# Side-chain swaps in a nanobody against small ribosomal subunit protein uS10

The target is small ribosomal subunit protein uS10 from the Parcubacteria group.

Target sequence, possibly a single domain: MAKETKSQKKKQDEKSKSDYTPRIRIKIKSYDYRVIDETLKEIISAVSRSGAKVVGPIFLPTVKRKYTVLRSSFVHKNSQDQFEKRIHNRLVDIMDFNHQTLEILRSLNLPAGVDVEIKM

Starting nanobody, numbered sequentially along the chain: QVQLQESGGGLVQAGGSLRLSCAASERIFNFAAMGWFRQGPGKEREFAAAISMIFPRTYYADSVKGRFTISRDNDKNTVYLQMNSLKPDDTAVYYCAATNSAGSRLYGKEDEYDYWGQGTQVTVSS

Predicted starting complex, target first:
Amino acid sequence: MAKETKSQKKKQDEKSKSDYTPRIRIKIKSYDYRVIDETLKEIISAVSRSGAKVVGPIFLPTVKRKYTVLRSSFVHKNSQDQFEKRIHNRLVDIMDFNHQTLEILRSLNLPAGVDVEIKM
Amino acid sequence: QVQLQESGGGLVQAGGSLRLSCAASERIFNFAAMGWFRQGPGKEREFAAAISMIFPRTYYADSVKGRFTISRDNDKNTVYLQMNSLKPDDTAVYYCAATNSAGSRLYGKEDEYDYWGQGTQVTVSS
């Protein structure tokens, strides 16, 4: 069989073309939808002051996590409670960003209940 | 091509302190995050600390929380790991790494880091 290099070259064009536009992609997660929406507004407002372009926000599907917690109970040793936690997700892309955009993001005061993921 | 270079390792007595440095190229220093991993004798490489380069967030493994502090110097394109109250269990090769993907679940994932330094040895004697 021909080398892996030939296989790589046959598939190279489709993905690189779709990634032409450089961006900062920020995914924001929180159990509290009110906190996440306030954080999102703060990010968008701050980024807009730098002259960058904001694409989104996109409201991604809420992720549900179910947890089984064993209660200490003298009556029922095997009794269990099931809890549902909902993880809210928001996505925003930042385009046409500059050094000021990055400095503004570095200075934002993000609340502790918010988790951010970044893809560049 | 080597774009991350660790320094500052050495021999130190238990209870002592050491400061590791990771010099990065300007391009890598503008990635999403940089971090430190360590590999002790006969152990798998494990996460120690990470710092977001985009947001003011730091992340620590439970085993080092409160004793290690990660920081950065933008003028020198350098990330530091200040290690205090060192224990013999902290003996390891410490690696600096960089990634374009960052998040609390992602900072500890070794396979998310695309660029790695060659490592610096830290030895903590009893």
């Amino acid at each position: 069989m021909a080398k892996e290099t030939k296989s790589q070259k046959k598939k190279q064009d489709e993905k690189s073309k779709s990634d032409y536009t450089p961006r900062i992609r920020i995914k924001i997660k929180s159990y509290d939808y009110r906190v996440i929406d306030e954080t999102l507004k703060e990010i968008i407002s701050a980024v807009s002051r730098s002259g960058a372009k904001v694409v989104g926000p996109i409201f991604l599907p809420t992720v549900k996590r179910k947890y089984t917690v064993l209660r200490s109970s003298f009556v029922h040793k095997n009794s269990q409670d099931q809890f549902e936690k909902r993880i809210h997700n928001r996505l925003v892309d930042i385009m046409d960003f500059n050094h000021q955009t990055l400095e503004i993001l570095r200075s934002l005061n993000l609340p502790a209940g918010v988790d951010v993921e970044i893809k560049m | 091509q080597v774009q991350l270079q660790e320094s500052g390792g050495g021999l130190v007595q238990a209870g002592g302190s050491l400061r590791l440095s990771c010099a990065a190229s300007e391009r890598i220093f503008n990635f999403a995050a940089m971090g430190w991993f360590r590999q002790g004798p006969g152990k798998e490489r494990e996460f120690a600390a990470a710092i977001s380069m985009i947001f003011p967030r730091t992340y620590y493994a439970d085993s080092v929380k409160g004793r290690f502090t990660i920081s950065r110097d933008n003028d020198k394109n350098t990330v530091y790991l200040q290690m205090n109250s060192l224990k013999p269990d902290d003996t390891a090769v410490y690696y600096c790494a960089a990634t374009n993907s960052a998040g609390s679940r992602l900072y500890g994932k070794e396979d998310e880091y695309d660029y790695w330094g060659q490592g610096t040895q830290v030895t903590v004697s009893s």

None of these binders was made or assayed, so all structures and binding effects are predictions.

## 1. p.Phe31Leu

Phe31, in the binder's CDR1, only grazes target Met120. With leucine, predicted affinity is higher, and the swap is kept. Leu31 makes equally marginal contact with Met120, so the contacts do not explain the gain.

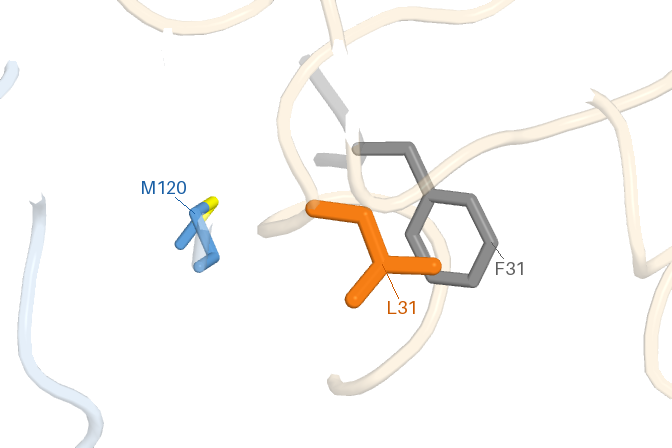
p.Phe31Leu beside target Met120, with the old side chain gray, the new one orange and target residues blue. In every panel, a dashed line is a polar contact in that particular model; the discussion ignores those that don't recur across predictions.

## 2. p.Leu31Trp + p.Ser101Thr

Binder Leu31 brushes target Met120, while Ser101 in CDR3 hydrogen-bonds to target Lys119. Together the swaps are predicted to impair binding severely, and both are dropped. Trp31 still brushes Met120, but Thr101 loses the hydrogen bond and only skims target residues 117–119. The pose shifts, bringing binder Phe29 against target Leu102 and binder Leu106 against target Glu117. This variant cannot separate the two swaps' effects.

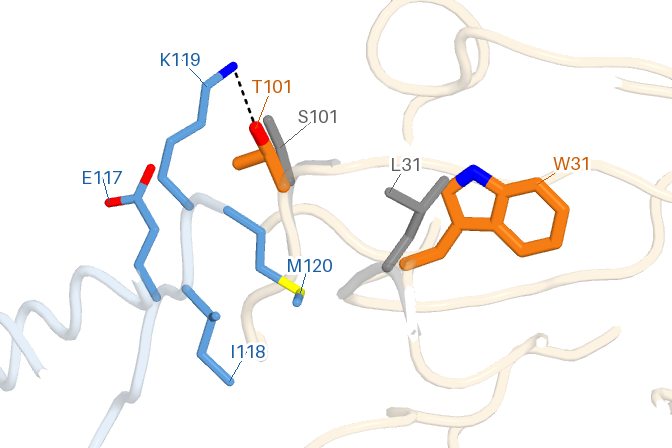
p.Leu31Trp + p.Ser101Thr with target Glu117, Ile118, Lys119 and Met120.

## 3. p.Ser104Phe

Ser104 in CDR3 hydrogen-bonds to target Asp115. The predicted effect is negative, so serine stays. Phenylalanine makes only glancing contact with target Asp115 and Val116, and its nonpolar ring is probably a poor neighbor for the carboxylate.

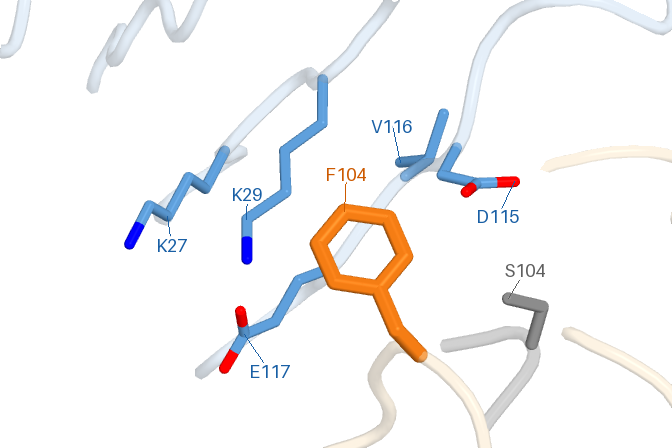
p.Ser104Phe near target Asp115, Val116 and Glu117.

## 4. p.Met53Asp

Met53 in CDR2 hydrogen-bonds through its backbone to target Arg106. Predicted affinity is essentially unchanged, and methionine remains. Asp53 forms a salt bridge with Arg106, but nearby contacts rearrange: binder Ile54 loses its backbone bond to that arginine, while binder Phe55 gains one to target Leu105. Gains and losses may cancel.

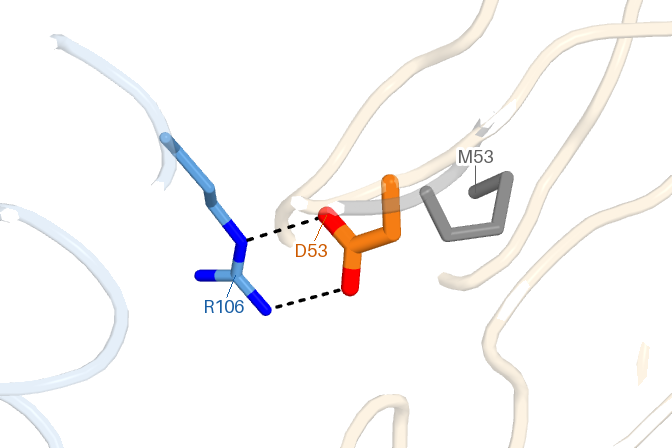
p.Met53Asp at target Arg106, with the old binder superposed on the new pose.

## 5. p.Pro56Trp

Pro56 in CDR2 rests against target Arg106. Tryptophan is expected to hurt binding and is not adopted. It hydrogen-bonds to the Arg106 backbone, but binder Ile54 and Arg57 lose their bonds to the backbones of target Arg106 and Pro111, respectively. Despite new contacts by binder Phe55, the loop seems better arranged with proline.

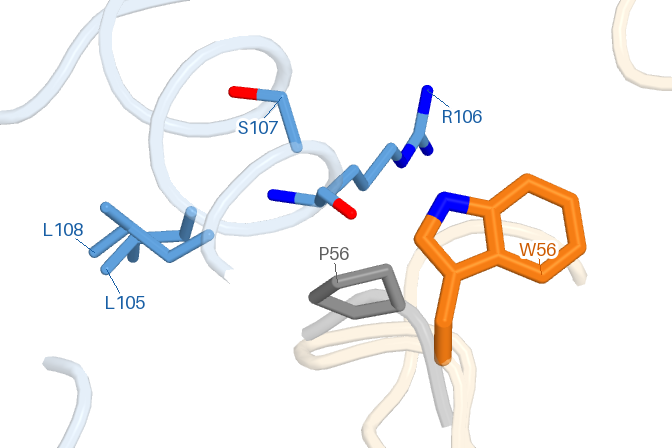
p.Pro56Trp alongside target Leu105, Arg106, Ser107 and Leu108.

## 6. p.Ala32Ile

Ala32 in CDR1 nestles against target Ile118 and Met120. Predicted affinity decreases sharply, and alanine is retained. The variant cannot be placed reliably on the target, possibly because isoleucine is too large for a space that suits a methyl group.

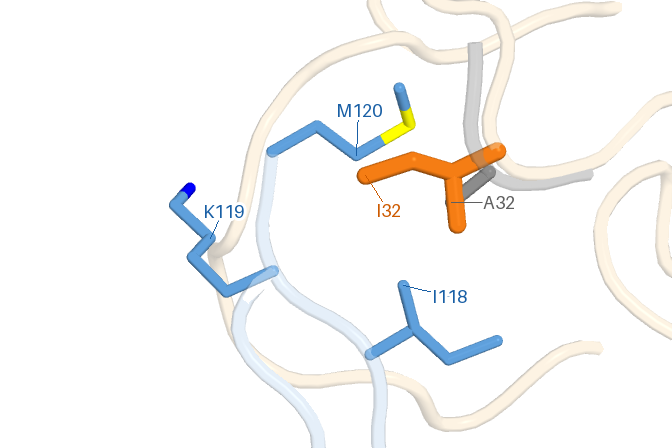
p.Ala32Ile superposed on the earlier design's pose, with target Ile118, Lys119 and Met120.

## 7. p.Ala32Val

Valine is a smaller step from the binder alanine that contacts target Ile118 and Met120. Predicted affinity is far lower than for the best design so far, which stands. Again no dependable pose emerges, suggesting that even modest branching is too much here.

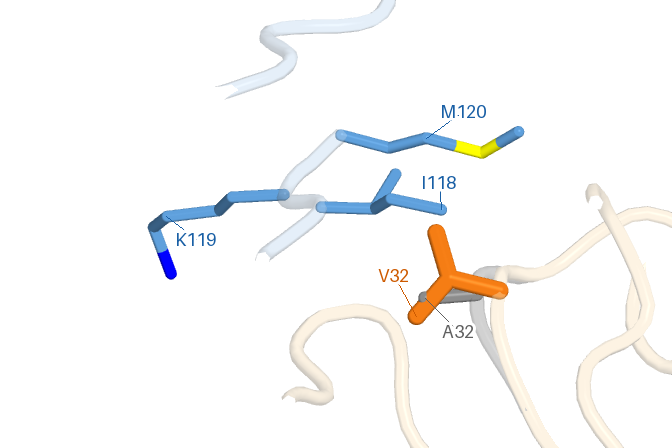
p.Ala32Val facing target Ile118, Lys119 and Met120.

## 8. p.Phe55Leu + p.Ser101Gln

Binder Phe55 sits in a hydrophobic patch formed by target Ile26, Ile43, Leu105, Leu110, Val116 and Ile118, and binder Ser101 hydrogen-bonds to target Lys119. The pair is predicted to improve binding, and both swaps are carried forward.

Leu55 reaches the same patch except for Ile43, while Gln101 lies against Lys119 without the hydrogen bond. Binder Pro56 and Asn74 gain contact with target Leu110 and Arg106, respectively. The smaller leucine may let CDR2 settle closer, although neither swap can be credited alone.

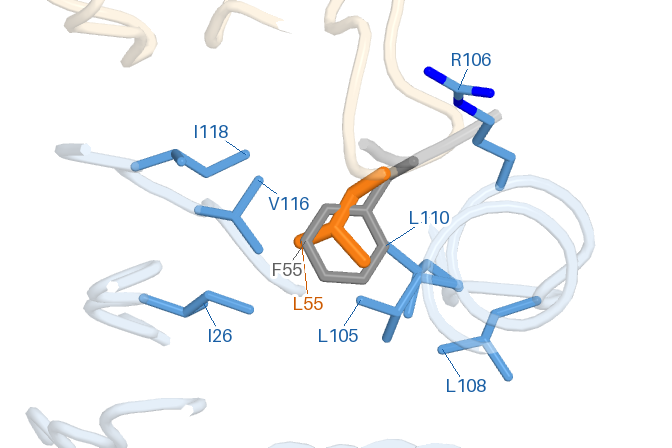
p.Phe55Leu among target residues including Ile26, Leu105, Leu110, Val116 and Ile118.

## 9. p.Pro56Phe + p.Arg57Asp

Binder Pro56 contacts target Arg106, Leu108 and Leu110. Its neighbor Arg57 leans on Leu110 and hydrogen-bonds to the backbone of target Pro111 and Val114. The predicted effect is strongly negative, and neither swap is kept. No reliable pose is found. Aspartate cannot donate arginine's hydrogen bonds, and phenylalanine may reshape the loop; either could be responsible.

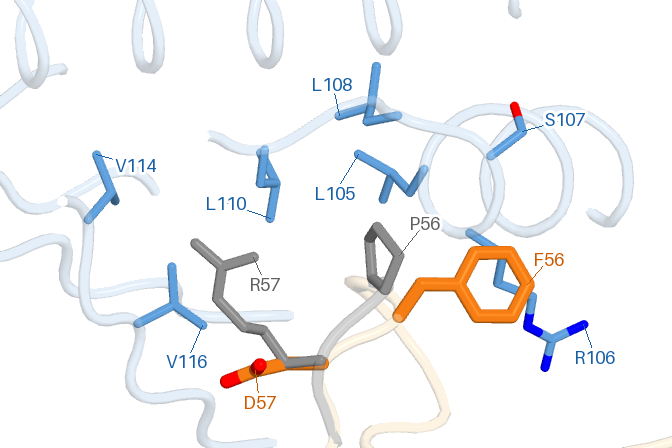
p.Pro56Phe + p.Arg57Asp superposed on the earlier design's pose, near target Arg106, Leu108, Leu110 and Val114.

## 10. p.Asn100Arg

Asn100 in CDR3 pairs backbone to backbone with target Met120. Predicted affinity increases, making this the best design so far. Arg100 preserves the pairing and adds a hydrogen bond to the Met120 backbone, plausibly because its long, positive side chain suits the end of the target chain.

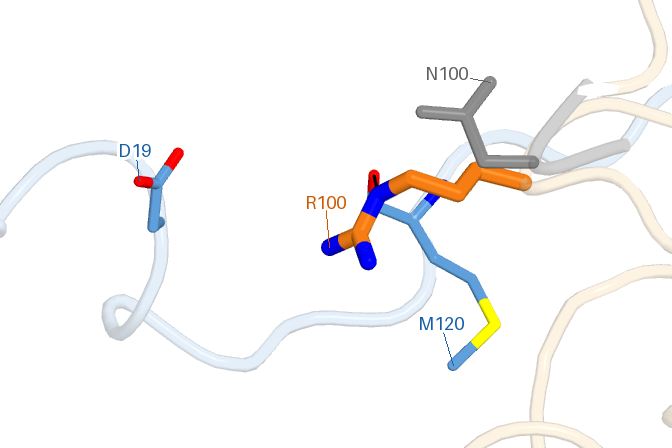
p.Asn100Arg with target Asp19 and Met120.

## 11. p.Glu26Asp

Glu26 in CDR1 has no persistent partner on the target. The predicted effect of shortening it is neutral, so glutamate stays. Asp26 just reaches target His99, probably too lightly to matter.

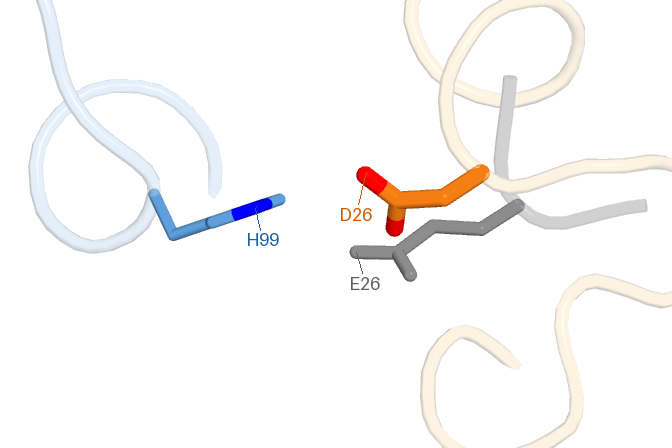
p.Glu26Asp near target His99.

## 12. p.Leu31Trp

Binder Leu31, which grazes target Met120, now becomes tryptophan without an accompanying swap. This is expected to hurt binding greatly, and leucine is retained. Trp31 makes no better contact with Met120. Binder Phe29 moves against target His99 and Leu102, while binder Asn30 loses target Leu102 and Arg106, and binder Asn74 also leaves Arg106. The bulky ring probably rearranges CDR1, which could also account for variant 2.

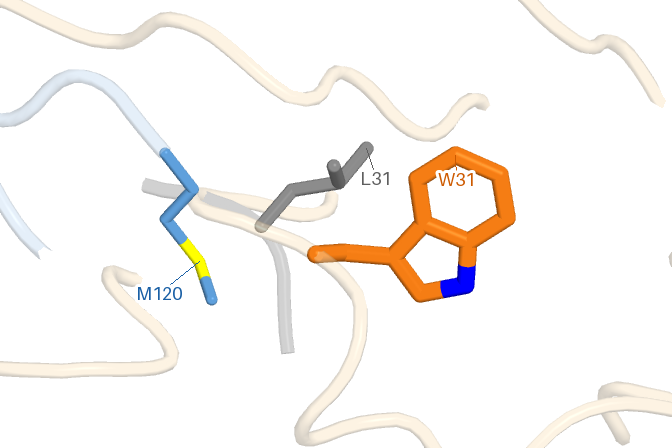
p.Leu31Trp beside target Met120.

## 13. p.Gln101Glu

Binder Gln101 lies against target Lys119. Glutamate leaves predicted affinity about level and is not adopted. It keeps the contact and adds a salt bridge to the lysine, a benefit perhaps offset by the cost of stripping water from both charges.

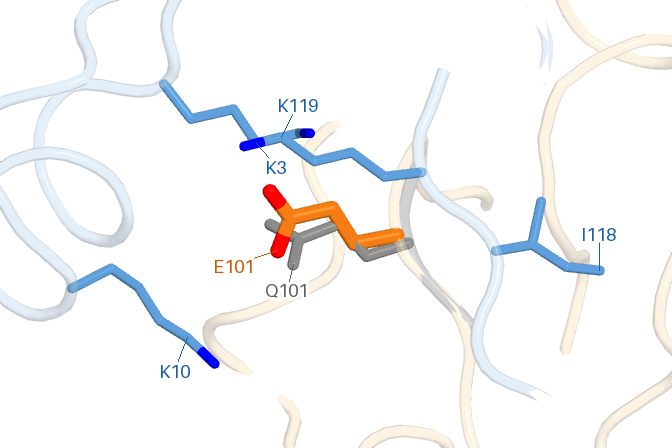
p.Gln101Glu near target Ile118 and Lys119, with the old binder superposed on the new pose.

## 14. p.Ala32Pro

Binder Ala32 still adjoins target Ile118 and Met120. With proline, predicted affinity is much lower, so alanine stays. Pro32 touches both residues, and binder Ile54 gains target Leu105, but binder Leu55 loses target Ile26. These small changes hardly explain so large a loss; the ring may crowd the site or strain the backbone.

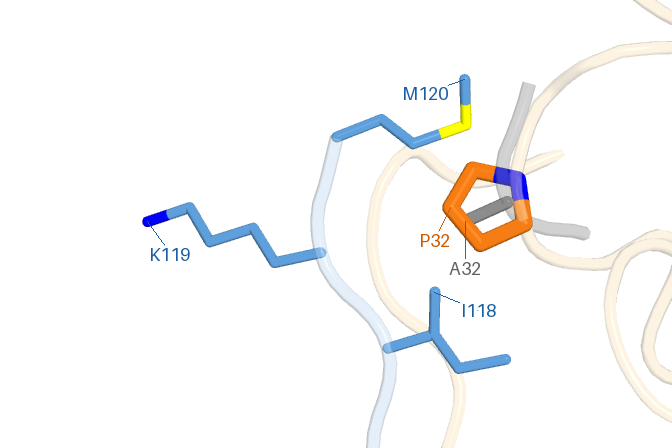
p.Ala32Pro facing target Ile118, Lys119 and Met120.

## 15. p.Glu26Arg

This swap reverses the charge of binder Glu26, which lacks a stable target contact. Predicted affinity hardly moves, and the swap is set aside. Arginine finds no lasting partner either, suggesting that charge matters little here.

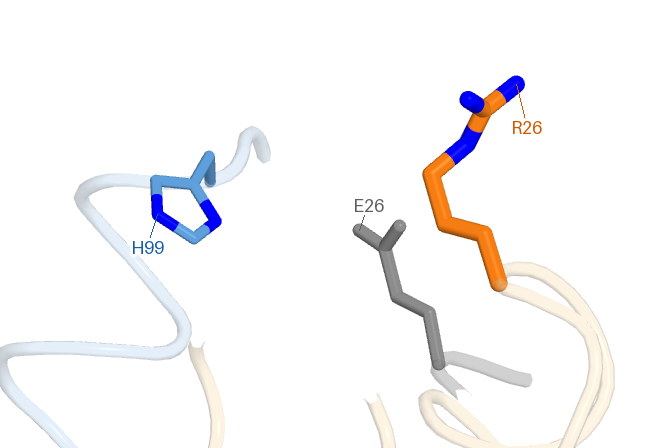
p.Glu26Arg near target His99.

## 16. p.Ser104Arg

Binder Ser104 hydrogen-bonds to target Asp115. Arginine is expected to help binding and is kept. Like phenylalanine, it gives up that bond and only skims target Asp115 and Val116, so losing the bond cannot by itself explain variant 3. Attraction to the nearby acidic side chain may distinguish arginine, though no salt bridge appears. Elsewhere, binder Glu26 gains a hydrogen bond to target His99.

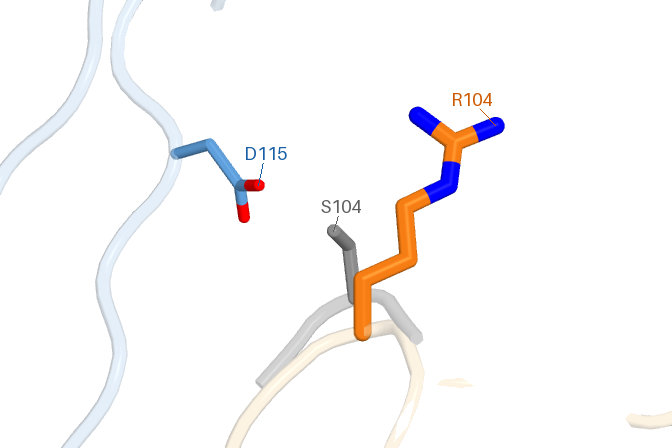
p.Ser104Arg beside target Asp115.

## What the target wants from a binder

The best design overall is variant 16, carrying p.Phe31Leu + p.Phe55Leu + p.Asn100Arg + p.Ser101Gln + p.Ser104Arg. Its predicted affinity is far higher than the starting nanobody's, and its interface is modelled with confidence.

Final sequence: QVQLQESGGGLVQAGGSLRLSCAASERIFNLAAMGWFRQGPGKEREFAAAISMILPRTYYADSVKGRFTISRDNDKNTVYLQMNSLKPDDTAVYYCAATRQAGRRLYGKEDEYDYWGQGTQVTVSS

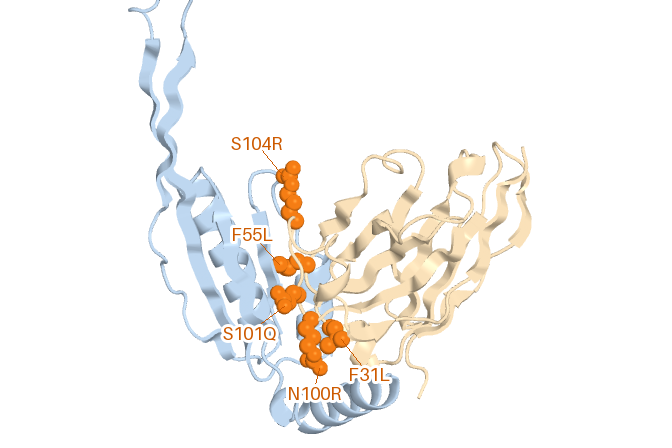
The final complex, with the target pale blue, the binder pale orange and side chains that differ from the start as orange spheres.

The predictions favor a hydrophobic center built on CDR2. Binder Ile54 covers target Ile24, Ile118 and Met120, while binder Leu55 occupies the patch around target Leu105, Leu110 and Val116. Next to them, the loop's Pro56 rests on target Arg106 and Leu110, and its Arg57 donates hydrogen bonds to the target backbone. Target Arg106 is also held by binder Asn30 and the backbone of binder residues 53 and 54.

In CDR3, Arg100 and Ala102 pair with the backbones of target Met120 and Ile118. Arginine is favored at binder position 100, where it forms a salt bridge with target Asp19 in the final model, and at 104, near target Asp115. Glutamine and glutamate serve about equally at 101. In CDR1, the predictions prefer leucine at 31 and a small alanine at 32.

They disfavor valine, isoleucine or proline at binder position 32, tryptophan at 31 or 56, phenylalanine at 104, and the combination of Phe56 with Asp57. Added salt bridges at 53 and 101 bring no predicted gain, nor do the swaps at 26, so a new contact need not make a better design.